Antibody variants against an Arsenophonus ProQ/FINO family protein

The starting design was an antibody Fv that sat against a largely helical surface of a ProQ/FINO family protein from Arsenophonus, possibly a single domain of it. All structures and outcomes here were computed, and none was tested experimentally.

Target: LESPKPLKVGIGKDIRKMIAEKGLDIPNSQISTGLMAYTQTEAYQKSLVEFSSRFNLDGLVDGEVTDKQRERAKKKLDELQASK

Starting design: VH: QVQLQQSAAELARPGASVKMSCKASGYDVASHFLHWIKQRPGQGLEWIGYIFPFLDLTEYNQKFRDKTTLTADKSSSTAYMQLSSLTSEDSAVYYCARPSDVDFDLEYWGQGTLVTVSA VL: QAVVTQESALTTSPGETVTLTCRSSTGAVTEDDHANWVQEKPDHLFTGLIGGTSNRFPGVPARFSGSLIGDKAALTITGAQTEDEAIYFCALRHNLRFVFGGGTKLTVL

Modelled complex:
Amino acid sequence: LESPKPLKVGIGKDIRKMIAEKGLDIPNSQISTGLMAYTQTEAYQKSLVEFSSRFNLDGLVDGEVTDKQRERAKKKLDELQASK
Amino acid sequence: QVQLQQSAAELARPGASVKMSCKASGYDVASHFLHWIKQRPGQGLEWIGYIFPFLDLTEYNQKFRDKTTLTADKSSSTAYMQLSSLTSEDSAVYYCARPSDVDFDLEYWGQGTLVTVSA
Amino acid sequence: QAVVTQESALTTSPGETVTLTCRSSTGAVTEDDHANWVQEKPDHLFTGLIGGTSNRFPGVPARFSGSLIGDKAALTITGAQTEDEAIYFCALRHNLRFVFGGGTKLTVL
């Protein structure tokens, strides 16, 4: 995604449920690693600083980005930009 | 059984683009990360990037970010790599490789696509 | 950026034990480097052997083993066979990014 939005806490469980319901054969290790990679991108970390809400798989608001989580994301962004 | 079948060798001129394919059989290309690797004689192997089609996720080695575009067609279980603005430095064999089911180290490799850029 | 270094070439004989090594310019190789080994046979036939330092992929002969020895990752072939003549690459993986060594040409005479 070019402009990601914060994901619902626990969205990995929802993804695995969707995979099972659709009969897809995707190993849990690929999903877990894929989510880790997705959420550690600079773009995703910027979304945690920018947005107050989290979004589920249907694109609906489902949770919040707390001030503590936003502070952590900003610190992560500083680290990512410093390592360039 | 997992197999990665890559497209035929390409002969191109400087400044052109080429698009090569990697067809997955024995599994669905969407279900796993797929990595691309460059092999030049005397230069060893270089990691280009990966695509994970299920999440529409791509990442590139910074060296190749302006050179390469990774895509996939889930309906045909085929991944693609496009190289743009070709130079002689792009002459190489290019591989797709898939990680194992239990970790992320590269178990399965395609047979490679030779790209020759002739001035 | 890390440079991964391997022996350029090694020669062994059928039945002998040979060890190939993999060194990192940034320090000792540890389990967190996820050292992995790939075999290249003619013509451009690549096959994964070892992942996660020591985990043999399914179908890889038991004579291949991976380990950490001192500051290096190692691939050991116990009882080398003539079909093991190949080029062996090691790679280190961080954040799903790979850095490959230059490869070791193993000759079995």
């Amino acid at each position: 995604l070019e402009s990601p939005k914060p994901l619902k806490v626990g969205i990995g469980k929802d993804i695995r449920k969707m995979i099972a319901e659709k009969g897809l054969d995707i190993p849990n290790s690929q999903i877990s690693t894929g989510l880790m990679a997705y959420t550690q991108t600079e773009a995703y970390q910027k979304s945690l600083v920018e947005f107050s809400s989290r979004f589920n798989l249907d694109g609906l608001v489902d949770g919040e980005v707390t001030d503590k989580q936003r502070e952590r994301a900003k610190k992560k962004l500083d680290e990512l930009q410093a390592s360039k | 059984q997992v197999q990665l079948q890559q497209s035929a060798a390409e002969l191109a001129r400087p400044g052109a683009s080429v698009k090569m394919s990697c067809k997955a059989s024995g599994y669905d290309v969407a279900s796993h990360f797929l990595h691309w690797i460059k092999q030049r004689p005397g230069q060893g192997l270089e990691w280009i990037g990966y695509i994970f089609p299920f999440l529409d996720l791509t990442e590139y080695n910074q060296k190749f970010r302006d050179k390469t575009t990774l895509t996939a067609d889930k309906s045909s279980s085929t991944a693609y790599m496009q190289l743009s603005s070709l130079t002689s430095e792009d002459s190489a064999v290019y591989y797709c490789a898939r990680p194992s089911d239990v970790d992320f180290d590269l178990e399965y490799w395609g047979q490679g696509t030779l790209v020759t850029v002739s001035a | 950026q890390a440079v991964v270094t391997q022996e350029s070439a090694l020669t062994t004989s059928p039945g002998e034990t040979v060890t190939l090594t993999c060194r990192s310019s940034t320090g000792a190789v540890t389990e967190d480097d996820h050292a992995n080994w790939v075999q290249e046979k003619p013509d451009h036939l690549f096959t994964g052997l070892i992942g996660g330092t020591s985990n043999r992929f399914p179908g890889v002969p038991a004579r291949f083993s991976g380990s950490l020895i001192g500051d290096k990752a190692a691939l050991t072939i116990t009882g080398a066979q003539t079909e093991d003549e190949a080029i062996y690459f090691c790679a280190l993986r961080h954040n799903l990014r790979f850095v490959f060594g230059g490869g070791t040409k193993l000759t079995v005479l």

Binder residues carry H: or L: for the heavy or light chain and are numbered sequentially along each; unprefixed residues are the target's.

In CDR-H1, H:Ser31 lay against Ile26 and H:His32 against Pro27 and Gln30, while H:Phe33 made a backbone hydrogen bond to Gln30. CDR-H2 laid H:Phe52, H:Phe54, H:Leu55 and H:Leu57 across mostly nonpolar surface. CDR-H3 met Ser29, Gln30 and Thr33, and the light chain contributed only L:Leu96, against Thr33.

1. With H:S31L/H:F54Y included, the candidate was predicted to track the starting design closely. The pose, however, changed. H:Leu31 contacted Gln30, with a backbone hydrogen bond, where the serine had touched Ile26. H:Tyr54 found no stable partner, whereas the phenylalanine had nestled among Ile15, Met18, Ile19, Ile26 and Ile31. The tie therefore said little about either change in the original pose, and the starting design remained the working design.

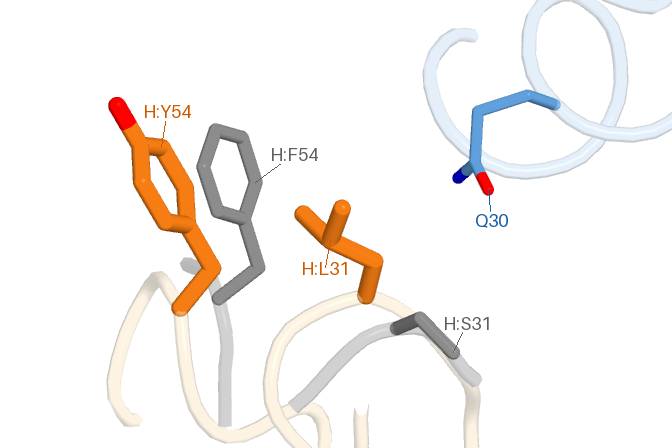
H:S31L/H:F54Y near Gln30, with the old binder laid onto the new pose, old side chains gray, new ones orange and target residues blue. Here and below, any dashes link polar atoms that lie close in one sampled model; the description keeps to bonds found in a majority of the models.

2. H:F54V made predicted binding far weaker. The candidate had no reliable pose. Valine is hydrophobic but short, and probably could not span the nonpolar patch that the ring had covered.

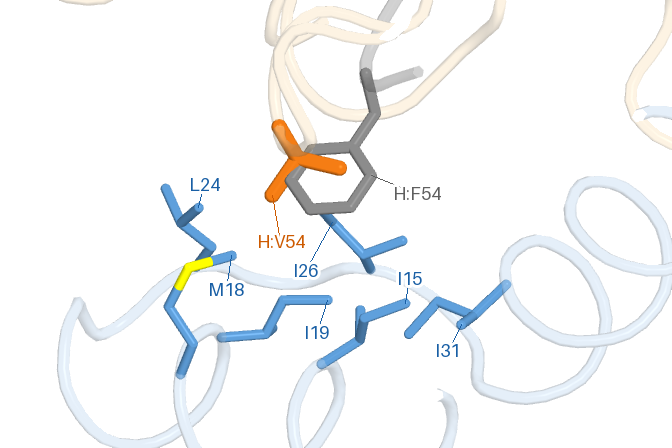
H:F54V with Ile15, Met18, Ile19, Leu24, Ile26 and Ile31.

3. Next to the working design, H:F52I/H:F104K was predicted to bind worse. H:Phe52 had rested on Gln30 and Gly34, but isoleucine only grazed Gly34 and Ala37. H:Lys104 kept Thr33 and reached Met36, giving up the phenylalanine's contacts with Ser29 and Gln30. H:Phe54 also traded Ile15 and Ile19 for Gln30. Either lost ring could have been responsible.

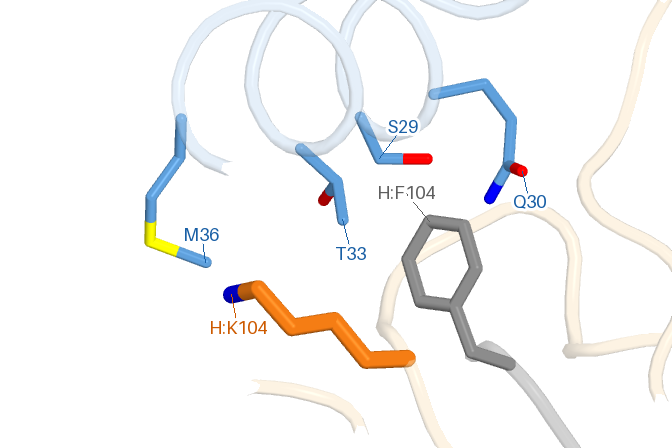
H:F104K with Ser29, Gln30, Thr33 and Met36.

4. Carrying H:L57S, the binder was expected to fall far short of the working design. Leucine had lain against Ala37 and Tyr38, and with serine no convincing pose emerged. A small polar group presumably left that greasy surface uncovered.

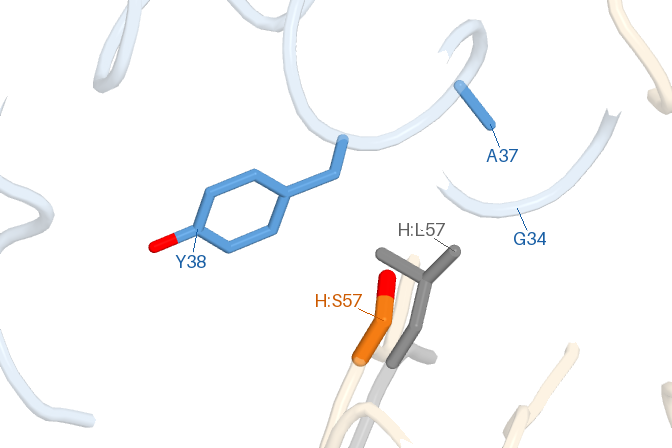
H:L57S with Gly34, Ala37 and Tyr38.

5. H:F54L sharply lowered the predicted affinity. The pose was again uncertain. Leucine reaches farther than valine, so hydrophobicity alone seemed insufficient for this patch; the breadth of the ring probably mattered.

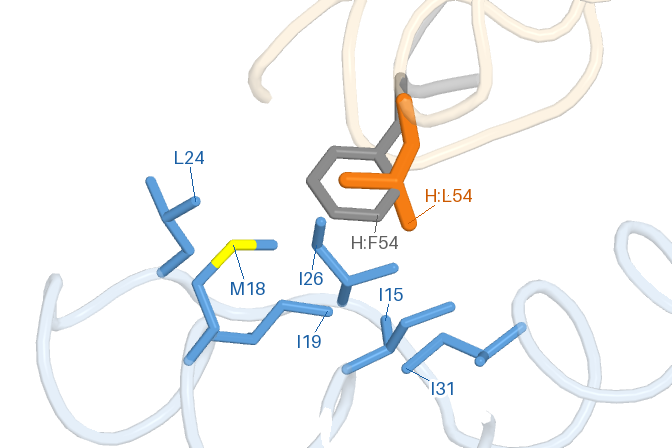
H:F54L with Ile15, Met18, Ile19, Leu24, Ile26 and Ile31.

6. Compared with the working design, H:H32N bound much worse in the prediction. It could not be placed with confidence. Asparagine retains some of histidine's hydrogen-bonding ability but lacks the ring, which may have been needed against Pro27 and Gln30.

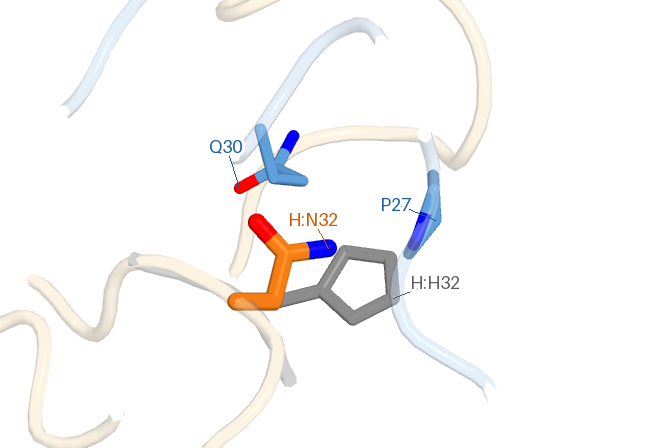
H:H32N laid onto the earlier design's pose, beside Pro27 and Gln30.

7. With H:D101Y, the binder was expected to keep pace with the working design. The aspartate's backbone hydrogen bond to Ser29 gave way to a tyrosine hydrogen bond to Asp25 and contact with Pro27, and H:Leu57 picked up Gly34. The exchange apparently balanced out, and the change was not kept.

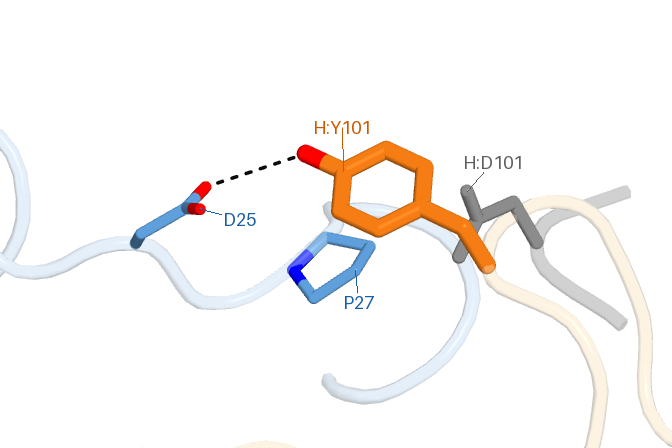
H:D101Y with Asp25 and Pro27.

8. H:D101S improved predicted binding. Serine made the same backbone hydrogen bond to Ser29 as aspartate, so the contacts did not explain the gain. Since tyrosine had also removed the charge without benefit, a small neutral residue may simply have fitted best. This became the working design.

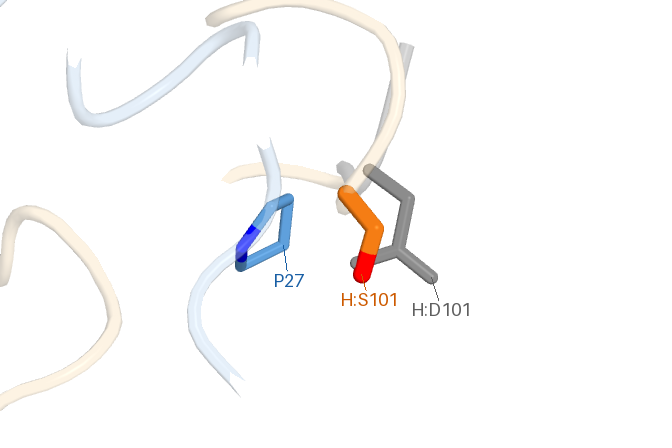
H:D101S beside Pro27.

9. Against that design, H:P99V/H:V102D was predicted to bind better. Before and after, H:99 only brushed Gln30 and H:102 only brushed Ser29. Their neighbors gained, though: H:Ser100 and H:Ser101 each formed a backbone hydrogen bond to Gln30, and H:Ser101 settled against Pro27. The pair probably reshaped CDR-H3, although neither change could be credited alone. Both joined H:D101S in the working design.

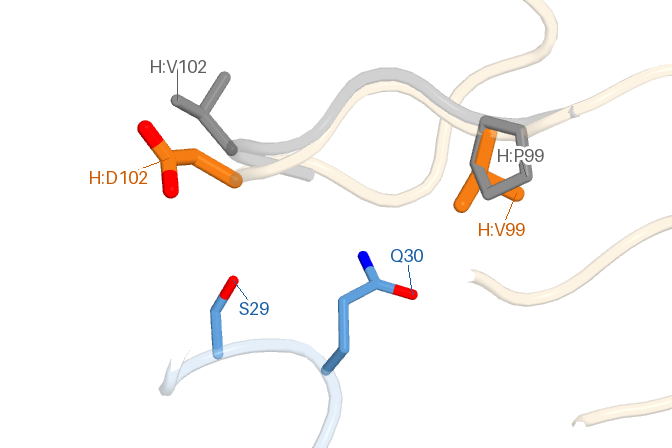
H:P99V/H:V102D with Ser29 and Gln30.

10. With H:F52L in place, the binder was expected to trail the working design badly. No dependable pose was found. Gly34, having no side chain, leaves a flat stretch of helix that an aromatic ring probably covered better than a branched chain could.

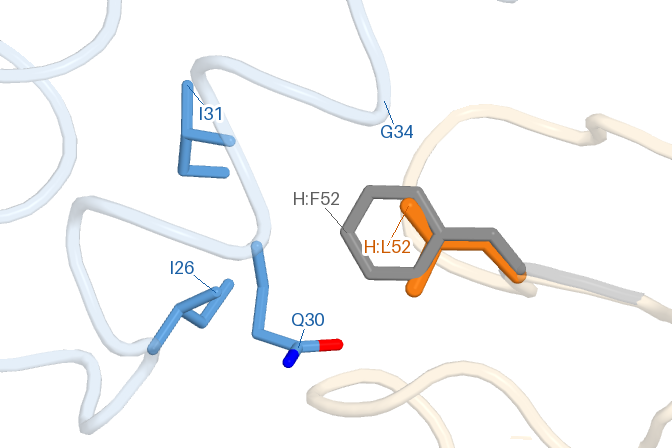
H:F52L laid onto the earlier design's pose, with Ile26, Gln30, Ile31 and Gly34.

11. H:F54W weakened predicted binding. Tryptophan kept Met18, Ile19 and Ile26 but lost Ile15 and Ile31, and H:Leu57 came away from Gly34. The larger ring seemed unable to seat as fully as phenylalanine, though it preserved a pose where valine and leucine had not.

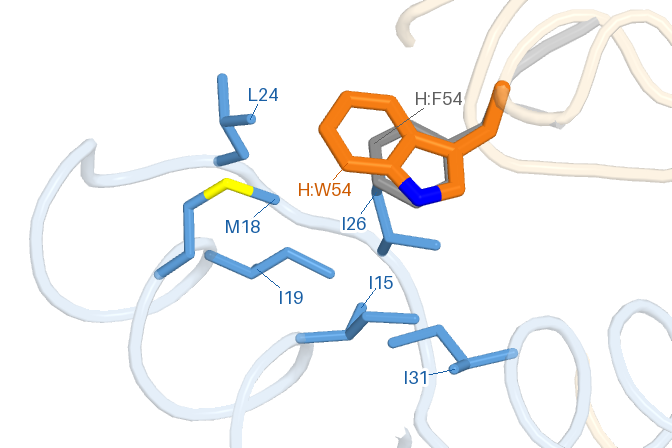
H:F54W with Ile15, Met18, Ile19, Leu24, Ile26 and Ile31.

12. Relative to the working design, H:S31V was modelled as a far poorer binder. Serine had touched Ile26, and valine left the pose unresolved. Branching close to the backbone may have crowded this spot; leucine, which branches farther out, had been tolerated, but only alongside H:F54Y in another pose.

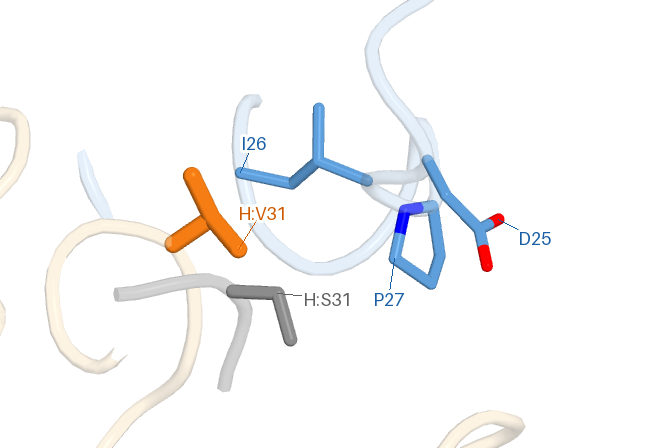
H:S31V with Asp25, Ile26 and Pro27.

13. Once H:V99K was included, the binder was predicted to underperform the working design. Like valine, lysine scarcely met the target, skimming Gln30 and now Thr33. H:Asp103 gained contact with Ser29 and a hydrogen bond to Thr33, but H:Ser101 lost its bond to Gln30, and H:Phe104 left Ser29 and Gln30. The long, charged side chain apparently rearranged the loop at a net cost.

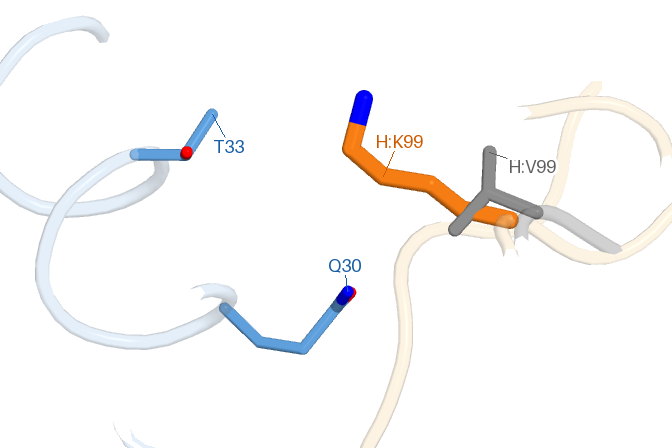
H:V99K with Gln30 and Thr33.

14. H:F52M/H:L55I reduced the computed affinity. Methionine kept Gln30 but not Gly34, and isoleucine kept Gly34 but not the leucine's contact with Leu35. H:Phe54 also lost Ile15, and H:Ser101 lost Pro27. These conservative swaps seemed to loosen the fit, though their separate shares were unknown.

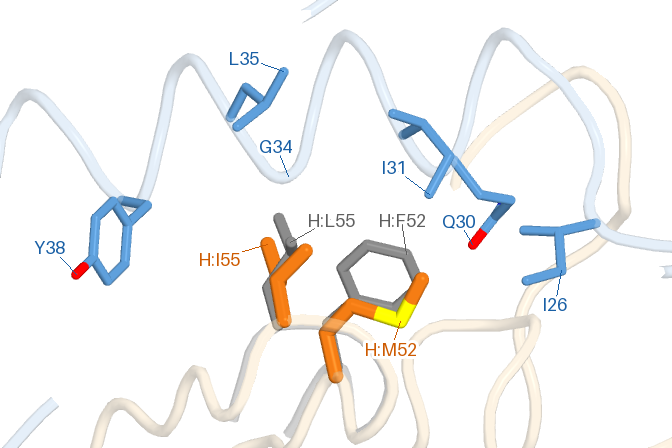
H:F52M/H:L55I with Ile26, Gln30, Ile31, Gly34, Leu35 and Tyr38.

15. Beside the working design, H:L57Y/H:F104S was predicted to bind much worse. Tyrosine kept Ala37 and Tyr38, exchanged Gly34 for Thr41 and hydrogen-bonded to the Ala37 backbone. H:Ser104 only grazed Thr33, where phenylalanine had covered Ser29, Gln30 and Thr33, and H:Ser101 lost both Pro27 and its bond to Gln30. The contacts pointed toward the missing ring, but neither change was tried alone.

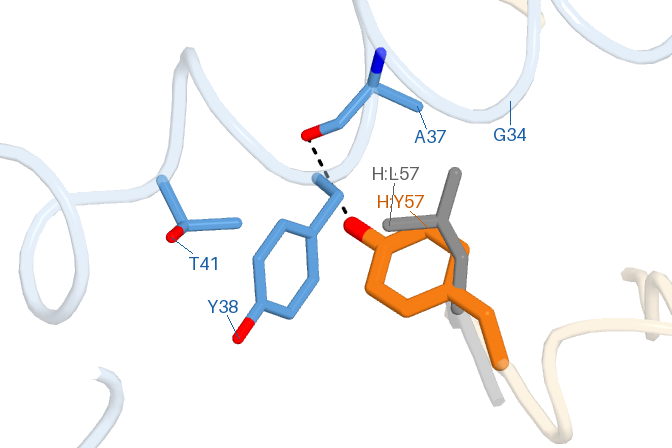
H:L57Y with Gly34, Ala37, Tyr38 and Thr41.

16. With H:D102G, the binder was expected to run level with the working design. Glycine, like aspartate, made only glancing contact with Ser29, and H:Ser101 slipped off Pro27. The acidic side chain thus appeared dispensable, but the working design retained it.

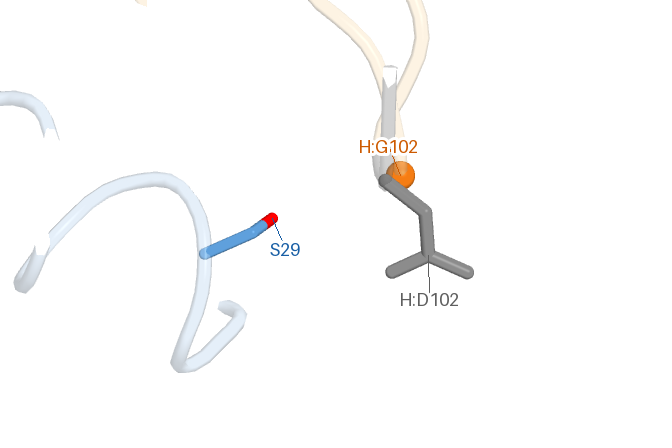
H:D102G beside Ser29.

17. H:L57F/H:S101Y cut predicted binding severely. H:Phe57 traded Gly34 for Thr41. H:Tyr101 kept Pro27 and the backbone bond to Gln30, but bonded to Asp25 instead of Ser29. H:Asp102 and H:Asp103 gained backbone bonds to Ser29 and Gln30 respectively, while H:Ser100 lost its own to Gln30. These contacts did not readily explain so large a drop, and either change could have contributed.

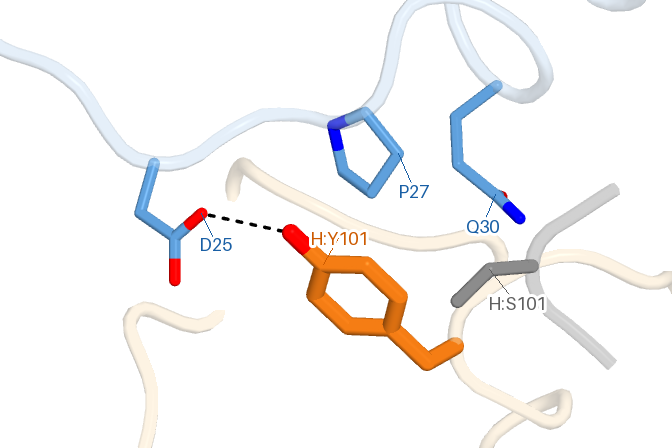
H:S101Y with Asp25, Pro27 and Gln30.

18. Set against the working design, H:F52R had far lower predicted affinity. It yielded no trustworthy pose. A flexible, charged side chain was probably a poor substitute for a flat, nonpolar ring over Gln30 and Gly34.

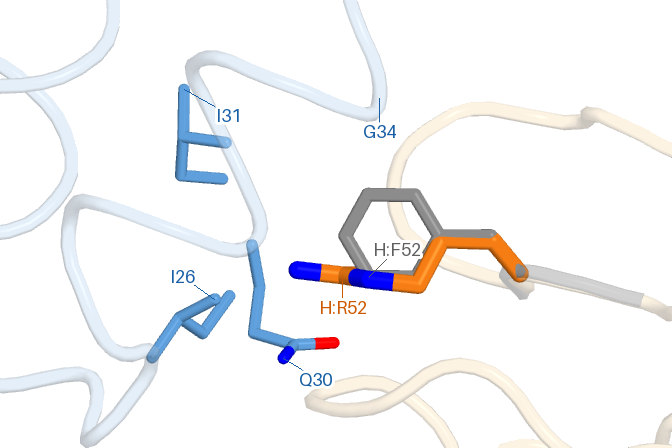
H:F52R laid onto the earlier design's pose, with Ile26, Gln30, Ile31 and Gly34.

The best design overall was candidate 9, carrying H:P99V/H:D101S/H:V102D. It was predicted to bind far better than the start, with moderate confidence in its interface.

Final design: VH: QVQLQQSAAELARPGASVKMSCKASGYDVASHFLHWIKQRPGQGLEWIGYIFPFLDLTEYNQKFRDKTTLTADKSSSTAYMQLSSLTSEDSAVYYCARVSSDDFDLEYWGQGTLVTVSA VL: QAVVTQESALTTSPGETVTLTCRSSTGAVTEDDHANWVQEKPDHLFTGLIGGTSNRFPGVPARFSGSLIGDKAALTITGAQTEDEAIYFCALRHNLRFVFGGGTKLTVL

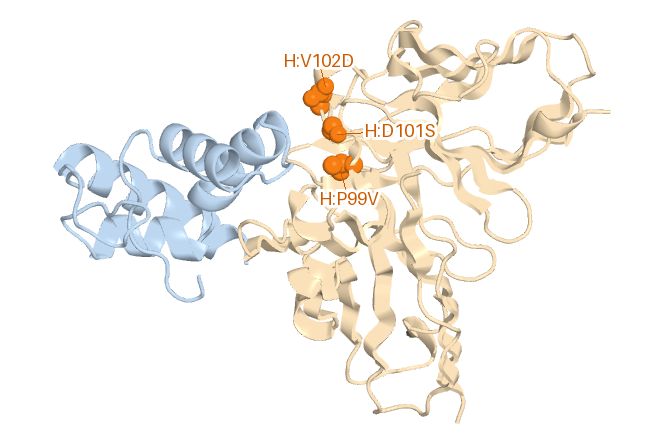
The whole final complex, with the target pale blue, the binder pale orange and side chains that differ from the start as orange spheres.

For this target, the predictions favored a closely fitted hydrophobic CDR-H2: phenylalanine at H:54 for the patch around Ile15, Met18, Ile19, Ile26 and Ile31, phenylalanine at H:52 over Gln30 and Gly34, and leucine at H:57 against Ala37 and Tyr38. CDR-H1 did best with a small serine at H:31 and the histidine ring at H:32. Keeping H:Leu55 and H:Phe104 also looked prudent, although both were changed only in pairs.

The predicted gains came from CDR-H3, with a small neutral residue at H:101 and a loop that offered backbone hydrogen bonds to Ser29 and Gln30. The models argued against aliphatic or charged replacements for the CDR-H2 rings, tryptophan at H:54, valine at H:31, serine at H:57 and lysine at H:99. Aromatics at H:57 appeared only in pairs that fared badly, and framework H:Arg65 lay near the like-charged Lys84, a possible repulsion that no candidate tested.